# Fitting a minibinder to a strand edge on a cupin protein

This site on a cupin type-2 domain-containing protein from unclassified Betaproteobacteria mixes exposed backbone, nonpolar side chains and charges of both signs. A binder must cover some of that surface while compensating the polar groups it strips of water. Ours is a 75-residue minibinder. All complexes here are modelled, and all outcomes are predictions rather than measurements.

Target sequence: MAKIVNTYDVPRLYSQNDGRFRYEAVKENVLGLKNICGEIVVYPPGSSGASHKHIGTEHLFYITEGRGTIYIDDQPQEVKAGDFIAVFDGERHWFKNHTQETFAFLELFAPVKYQSIWDNPDLK

Starting binder: GRLRVDIVIENGDIDDDDDEDVILVFVIKDENGKKTASVRIKRKDINDAVIEEKAKSLSKDEAKAFKKMARLMVN

The binder's first strand pairs with target Arg12 and Tyr14, the following loop reaches target Arg20 and Arg22, and its second helix covers target Pro11. Each variant is compared with the parent sequence, the best design so far.

## 1. Val8Ile + Asp13Trp + Leu72His

Binder Val8 touches target Gln16, Asp13 pairs with target Arg20, and helical Leu72 rests against target Pro11 and Val30. Predicted affinity after these replacements is reduced, so the parent stays.

Binder His72 adds hydrogen bonds to target Asn29, but the pose shifts and salt bridges to target Arg20 and Arg22 disappear, probably outweighing that gain.

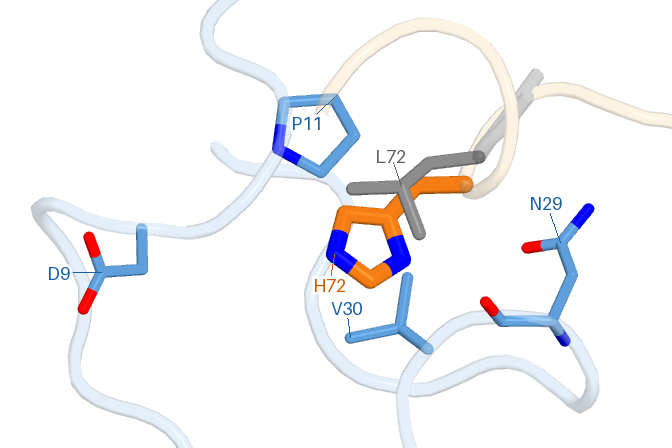
Leu72His beside target Pro11, Asn29 and Val30, with the old side chain gray, the new one orange and target residues blue. These views use one predicted model apiece and draw its polar contacts as dashes; the text counts only contacts that most of the models share.

## 2. Ile14His + Met73Phe + Asn75Ser

Binder Ile14 nestles among target Tyr14, Ser15, Arg20 and Phe21; Met73 covers target Pro11 and Leu13; Asn75 is peripheral. Binding is expected to fall sharply, and the variant is dropped.

Binder Phe73 keeps both partners, whereas His14 loses the target's two aromatic residues, suggesting that a polar ring fits poorly there.

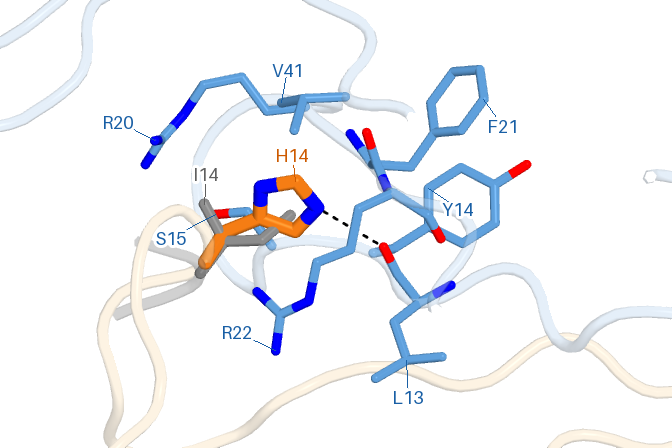
Ile14His among target Tyr14, Arg20 and Phe21.

## 3. Ile9Leu + Asp13Thr + Val74Gln

Binder Ile9 lies against target Leu13, Asp13 pairs with target Arg20, and the Val74 backbone bonds to target Asn29. In this variant the modelled association is stronger, and it becomes the parent sequence.

Binder Leu9 and Gln74 preserve their contacts. Thr13 trades the salt bridge for contact with target Ser15, while binder Ile7 gains target Pro11. Better seating may explain the gain, though no replacement is isolated.

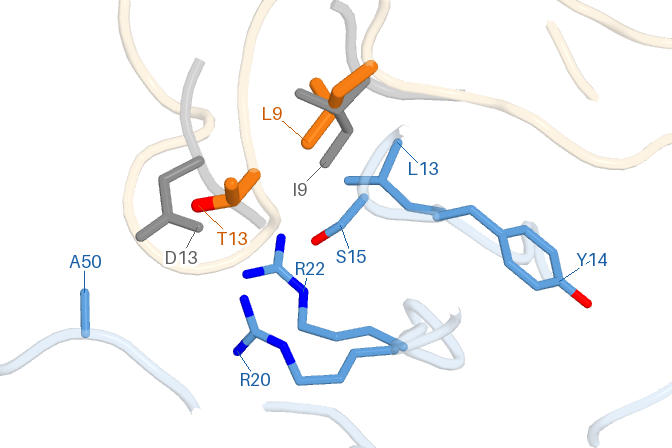
Ile9Leu + Asp13Thr near target Leu13, Ser15 and Arg20.

## 4. Leu9Val + Glu10Ala + Met73Arg

Binder Leu9 contacts target Leu13, Glu10 grazes target Gln16, and Met73 covers target Pro11. For predicted binding, the combination is strongly detrimental and is discarded.

Binder Val9 retains its contacts. Arg73 pairs with target Glu24 but approaches target Arg22 and Lys27, so repulsion and a charge on nonpolar surface may cost more than the bridge returns.

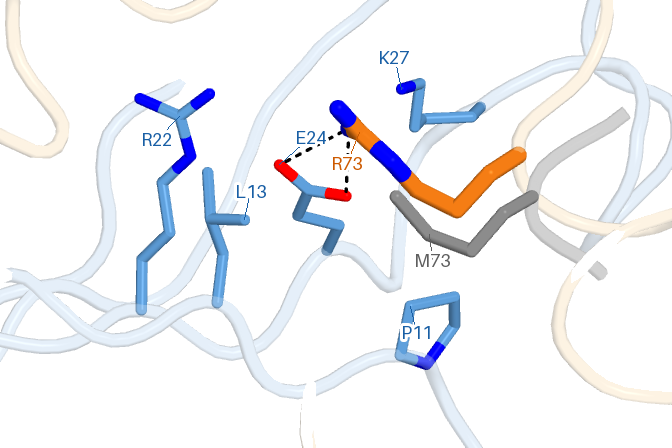
Met73Arg near target Pro11, Arg22, Glu24 and Lys27.

## 5. Asp6Gly + Asn11Lys + Asp17Glu + Met73Gln

Binder Asp6 and Asp17 pair with target Arg12 and Arg22 respectively, Asn11 is peripheral, and Met73 covers target Pro11. The variant is predicted to engage far less strongly than the parent, which stays.

Binder Gly6 loses contact, Gln73 only skims the surface, and Glu17 lands near acidic target Glu39 and Glu107. Lost packing and repulsion plausibly combine.

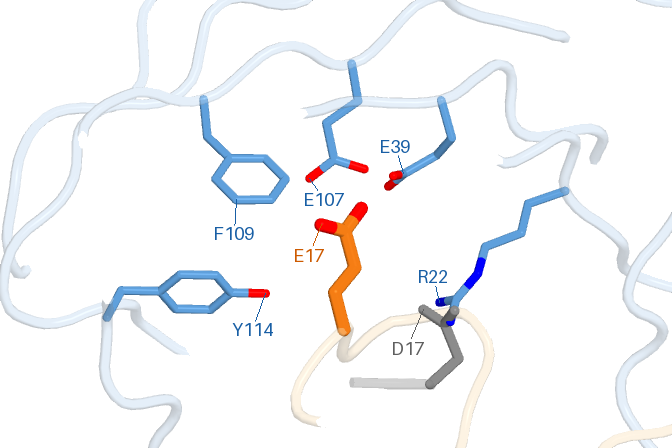
Asp17Glu near target Glu39 and Glu107, with the old binder laid onto the new pose.

## 6. Glu10Asn + Ile14Ala + Met69Arg

Binder Glu10 is peripheral, Ile14 contacts target Tyr14 and Arg20 through Arg22, and helical Met69 spans target Asp9 through Pro11. Per the model, these replacements greatly lower affinity, and none is kept.

Binder Ala14 reaches fewer neighbours and Arg69 hardly meets the target, so both loop and helix probably lose useful packing.

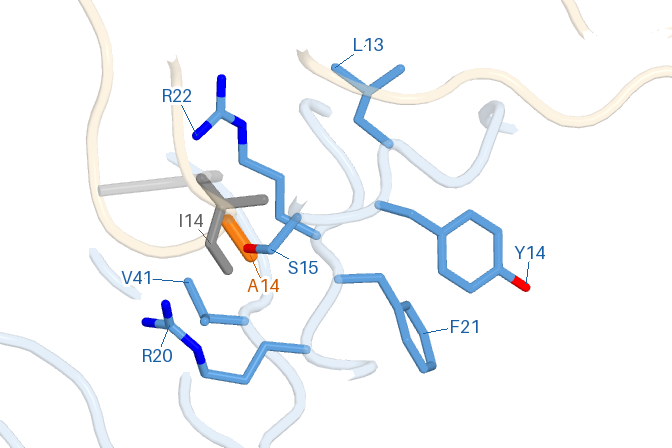
Ile14Ala among target Tyr14, Arg20 and Phe21.

## 7. Ile14Gln + Leu24Pro + Met69Phe

Binder Ile14 and Met69 sit as before, while Leu24, on the second strand, brushes target Leu13. Computed affinity is much reduced, leaving the parent in place.

Binder Phe69 preserves the helix contacts. Gln14 hydrogen-bonds to target Ser15 but leaves target Tyr14, Phe21 and Arg22. That loss may matter, as may a proline within a strand.

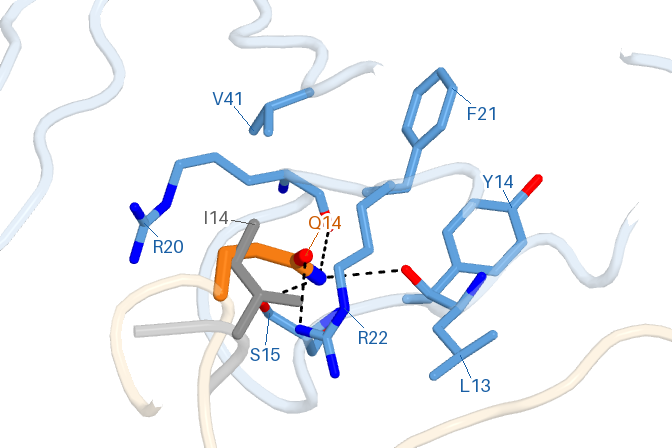
Ile14Gln near target Tyr14, Ser15 and Arg20.

## 8. Ile7Tyr + Gly12Leu + Met69Arg

Binder Ile7 lies on target Pro11 and Leu13 within the paired strand, Gly12 skims target Ser15, and Met69 also covers target Pro11. Binding is expected to be greatly reduced, so the parent stands.

No reliable pose emerges, leaving no contacts to interpret. Crowding by tyrosine is one possibility.

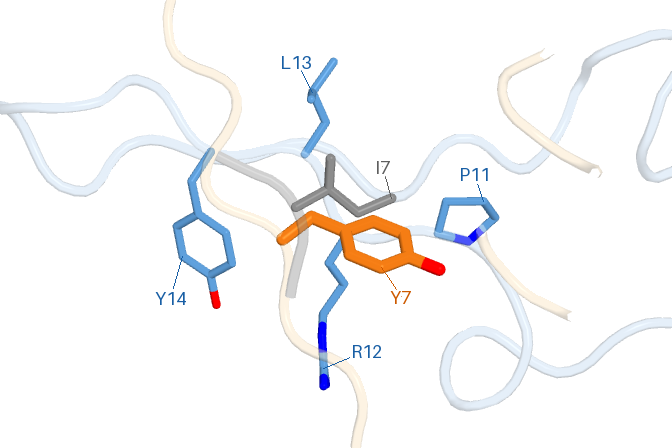
Ile7Tyr laid onto the earlier pose, beside target Pro11 and Leu13.

## 9. Glu10Asp + Asn11His + Asp17Gly + Lys68Tyr

Binder Glu10 and Asn11 graze target Gln16; Asp17 and Lys68 form salt bridges with target Arg22 and Asp9 respectively. The modelled association is about as strong as in the parent, which is retained.

Both bridges vanish, while binder Tyr68 hydrogen-bonds to the backbone of target Asp9. These charge pairs appear replaceable.

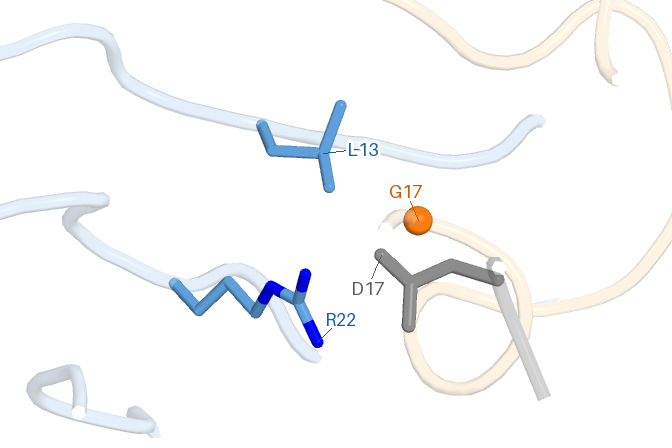
Asp17Gly beside target Leu13 and Arg22.

## 10. Arg4Met + Glu10Gln + Leu72Val

Binder Arg4 lies against target Arg12, Glu10 is peripheral, and Leu72 spans target Pro11 and Val30. For predicted binding, this set is very detrimental and is not kept.

Binder Val72 gains a backbone bond to target Asn29 but no longer reaches target Val30. Its shorter reach may be responsible, although Met4 also loses packing.

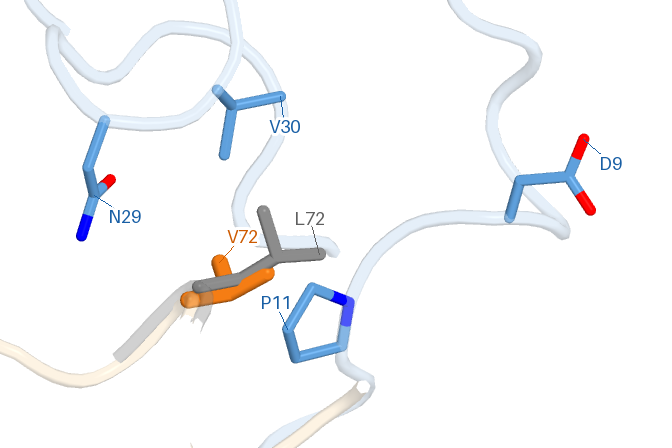
Leu72Val near target Pro11, Asn29 and Val30.

## 11. Val8Leu + Leu9Val + Asp17Ala + Met69Gln

Binder Val8 touches target Gln16, Leu9 touches target Leu13, Asp17 sits by target Arg22 and Glu24, and Met69 spans target Asp9 through Pro11. This variant is predicted to engage more strongly and becomes the parent sequence.

Binder Leu8 now rests on target Tyr14 and Ser15, and Val9 keeps its strand pairing. Gln69 bonds to the backbone of target Asp9 while still covering target Pro11. Ala17 sheds both a salt bridge and a repulsion. Any of these may contribute.

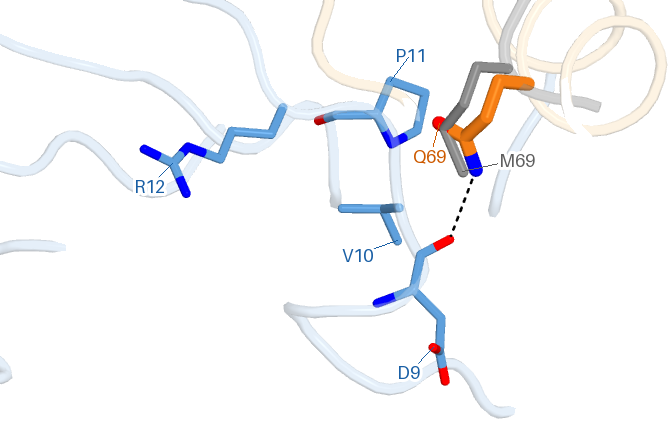
Met69Gln beside target Asp9, Val10 and Pro11.

## 12. Ile14Leu + Ala17Leu + Arg71Phe + Leu72Arg

Binder Ile14 contacts target Leu13, Tyr14, Arg20 and Arg22; Ala17 and Arg71 touch little; Leu72 covers target Pro11 and Val30. Per the model, the replacements lower affinity, so the parent stays.

Both new leucines make packing contacts, but binder Asp18 loses its bridge to target Arg22, and Arg72 brings charge onto a nonpolar patch. Either could offset the extra packing.

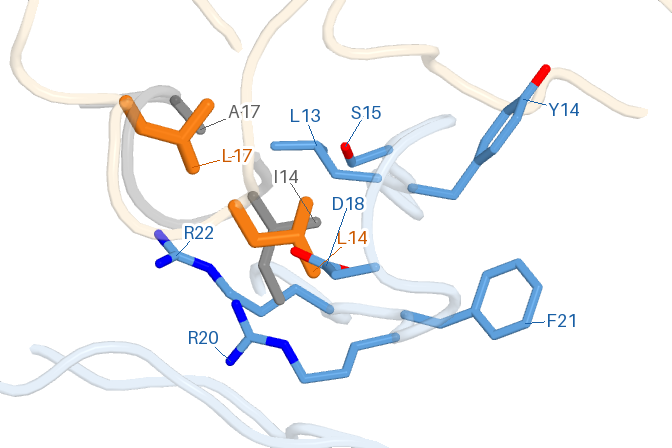
Ile14Leu + Ala17Leu near target Leu13, Phe21 and Arg22.

## 13. Asp6Met + Asn11Leu + Asp15Asn + Gln74Met

Binder Asp6 touches target Tyr14, Asn11 is peripheral, Asp15 engages target Arg20 and Trp118, and the Gln74 backbone bonds to target Asn29. Predicted affinity drops steeply, and the variant is set aside.

Binder Met6 and Met74 keep their contacts, but neutral Asn15 loses both partners. The pose shifts and strand pairing with target Arg12 breaks, perhaps because the lost salt bridge helped position the binder.

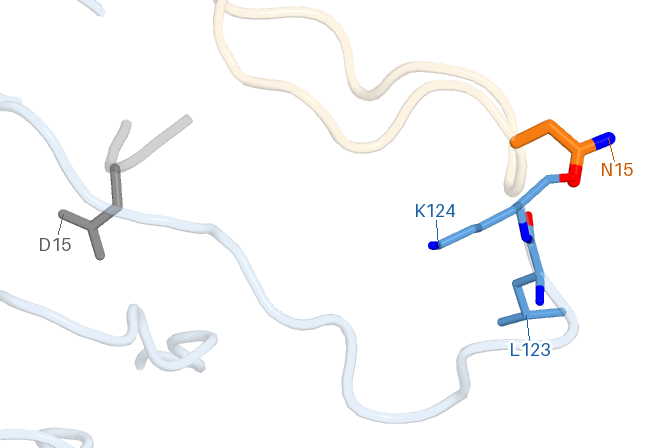
Asp15Asn near target Leu123 and Lys124, with the old binder laid onto the new pose.

## 14. Asp6Tyr + Leu8Ile + Ala17Val + Gln69Arg

Binder Asp6 and Leu8 contact target Tyr14, Ala17 grazes target Leu13, and Gln69 bonds to target Asp9. Binding is expected to weaken greatly, so the parent remains.

Binder Ile8 moves to target Gln16, Arg69 lacks the hydrogen bond, and the shifted pose again loses pairing with target Arg12. Added packing by binder Val17 apparently cannot compensate.

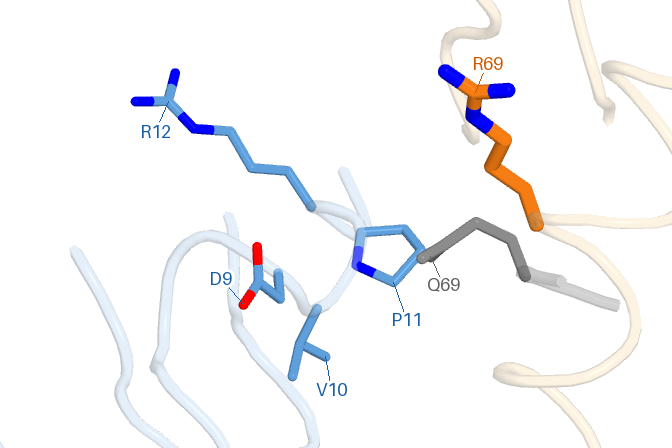
Gln69Arg beside target Asp9, Pro11 and Arg12.

## 15. Ile7Leu + Ala17Leu + Gln69Leu

Binder Ile7 covers target Pro11 and Leu13, Ala17 touches little, and Gln69 bonds to target Asp9. The modelled association is far weaker than in the parent, which is kept.

Binder Leu7 maintains strand pairing but loses target Pro11, and the Leu69 side chain cannot hydrogen-bond. Both losses plausibly count.

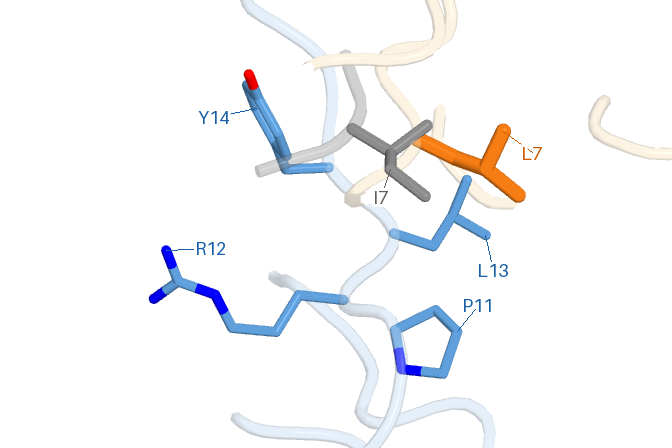
Ile7Leu beside target Pro11 and Leu13.

## 16. Ile7Val + Gly12Glu + Arg71Glu

Binder Ile7 sits as before, the Gly12 backbone bonds to target Ser15 and Asn17, and Arg71 brushes target Asn29. For computed binding, the combination is highly detrimental and is dropped.

Binder Val7 also misses target Pro11. Glu12 loses the loop's backbone bonds, perhaps because they need glycine's flexibility.

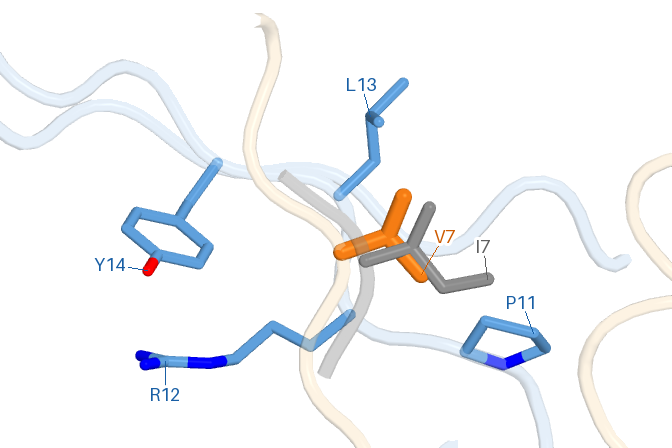
Ile7Val beside target Pro11 and Leu13.

## 17. Leu8Tyr + Asn11Asp + Thr13Asp + Ile14Asp

Binder Leu8 contacts target Tyr14 and Ser15, Asn11 is peripheral, Thr13 meets target Asp18 and Lys124, and Ile14 lies against target Leu13 and Tyr14. The variant is predicted to engage far less strongly and is discarded.

Binder Asp14 gains a salt bridge to target Arg20 but loses its packing, Asp13 largely disengages, and the pose shifts. Charge seems a poor substitute for nonpolar bulk here.

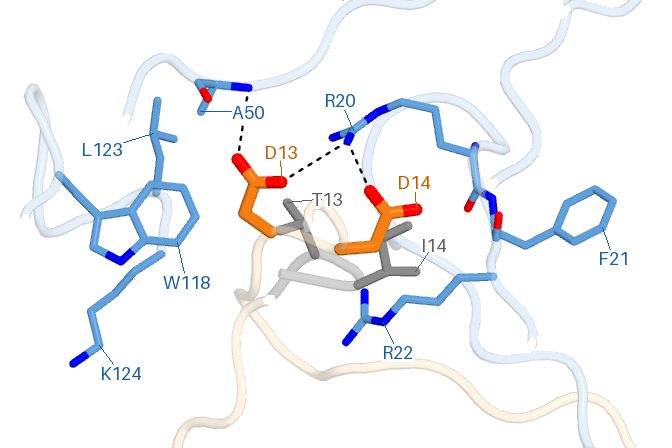
Thr13Asp + Ile14Asp near target Arg20, Arg22 and Lys124.

## What this target wants

The best design is variant 11, predicted to bind far better than the start. It carries Val8Leu + Ile9Val + Asp13Thr + Asp17Ala + Met69Gln + Val74Gln.

Final binder: GRLRVDILVENGTIDDADDEDVILVFVIKDENGKKTASVRIKRKDINDAVIEEKAKSLSKDEAKAFKKQARLMQN

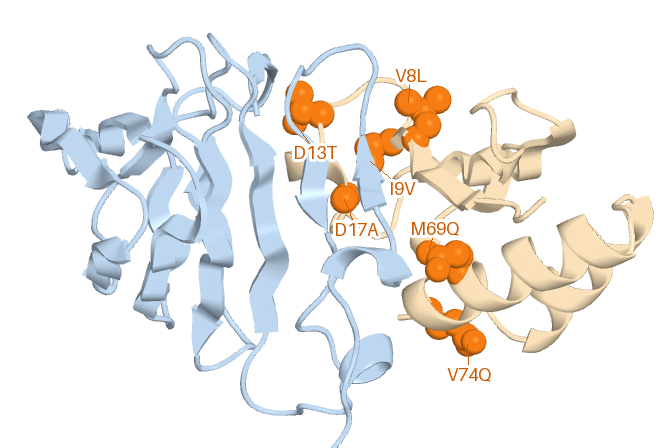
The final complex, with the target pale blue, the binder pale orange and side chains that differ from the start as orange spheres.

Because replacements always come in groups, individual preferences are inferences. The predictions favor a binder strand paired with target Arg12 and Tyr14, with binder Ile7 reaching target Pro11 and Leu13, and binder Leu8 covering target Tyr14. In the binder's loop, they favor flexible Gly12, nonpolar Ile14, acidic Asp15 facing target Arg20, and a small residue at 17. On its helix, they favor Gln69 bonding to the target backbone, with nonpolar Leu72 and Met73 around target Pro11.

They disfavor reshaping binder Ile7, making position 14 small or polar, and placing arginine at 69, 72 or 73. In these models, a new salt bridge does not make up for lost packing or broken strand pairing.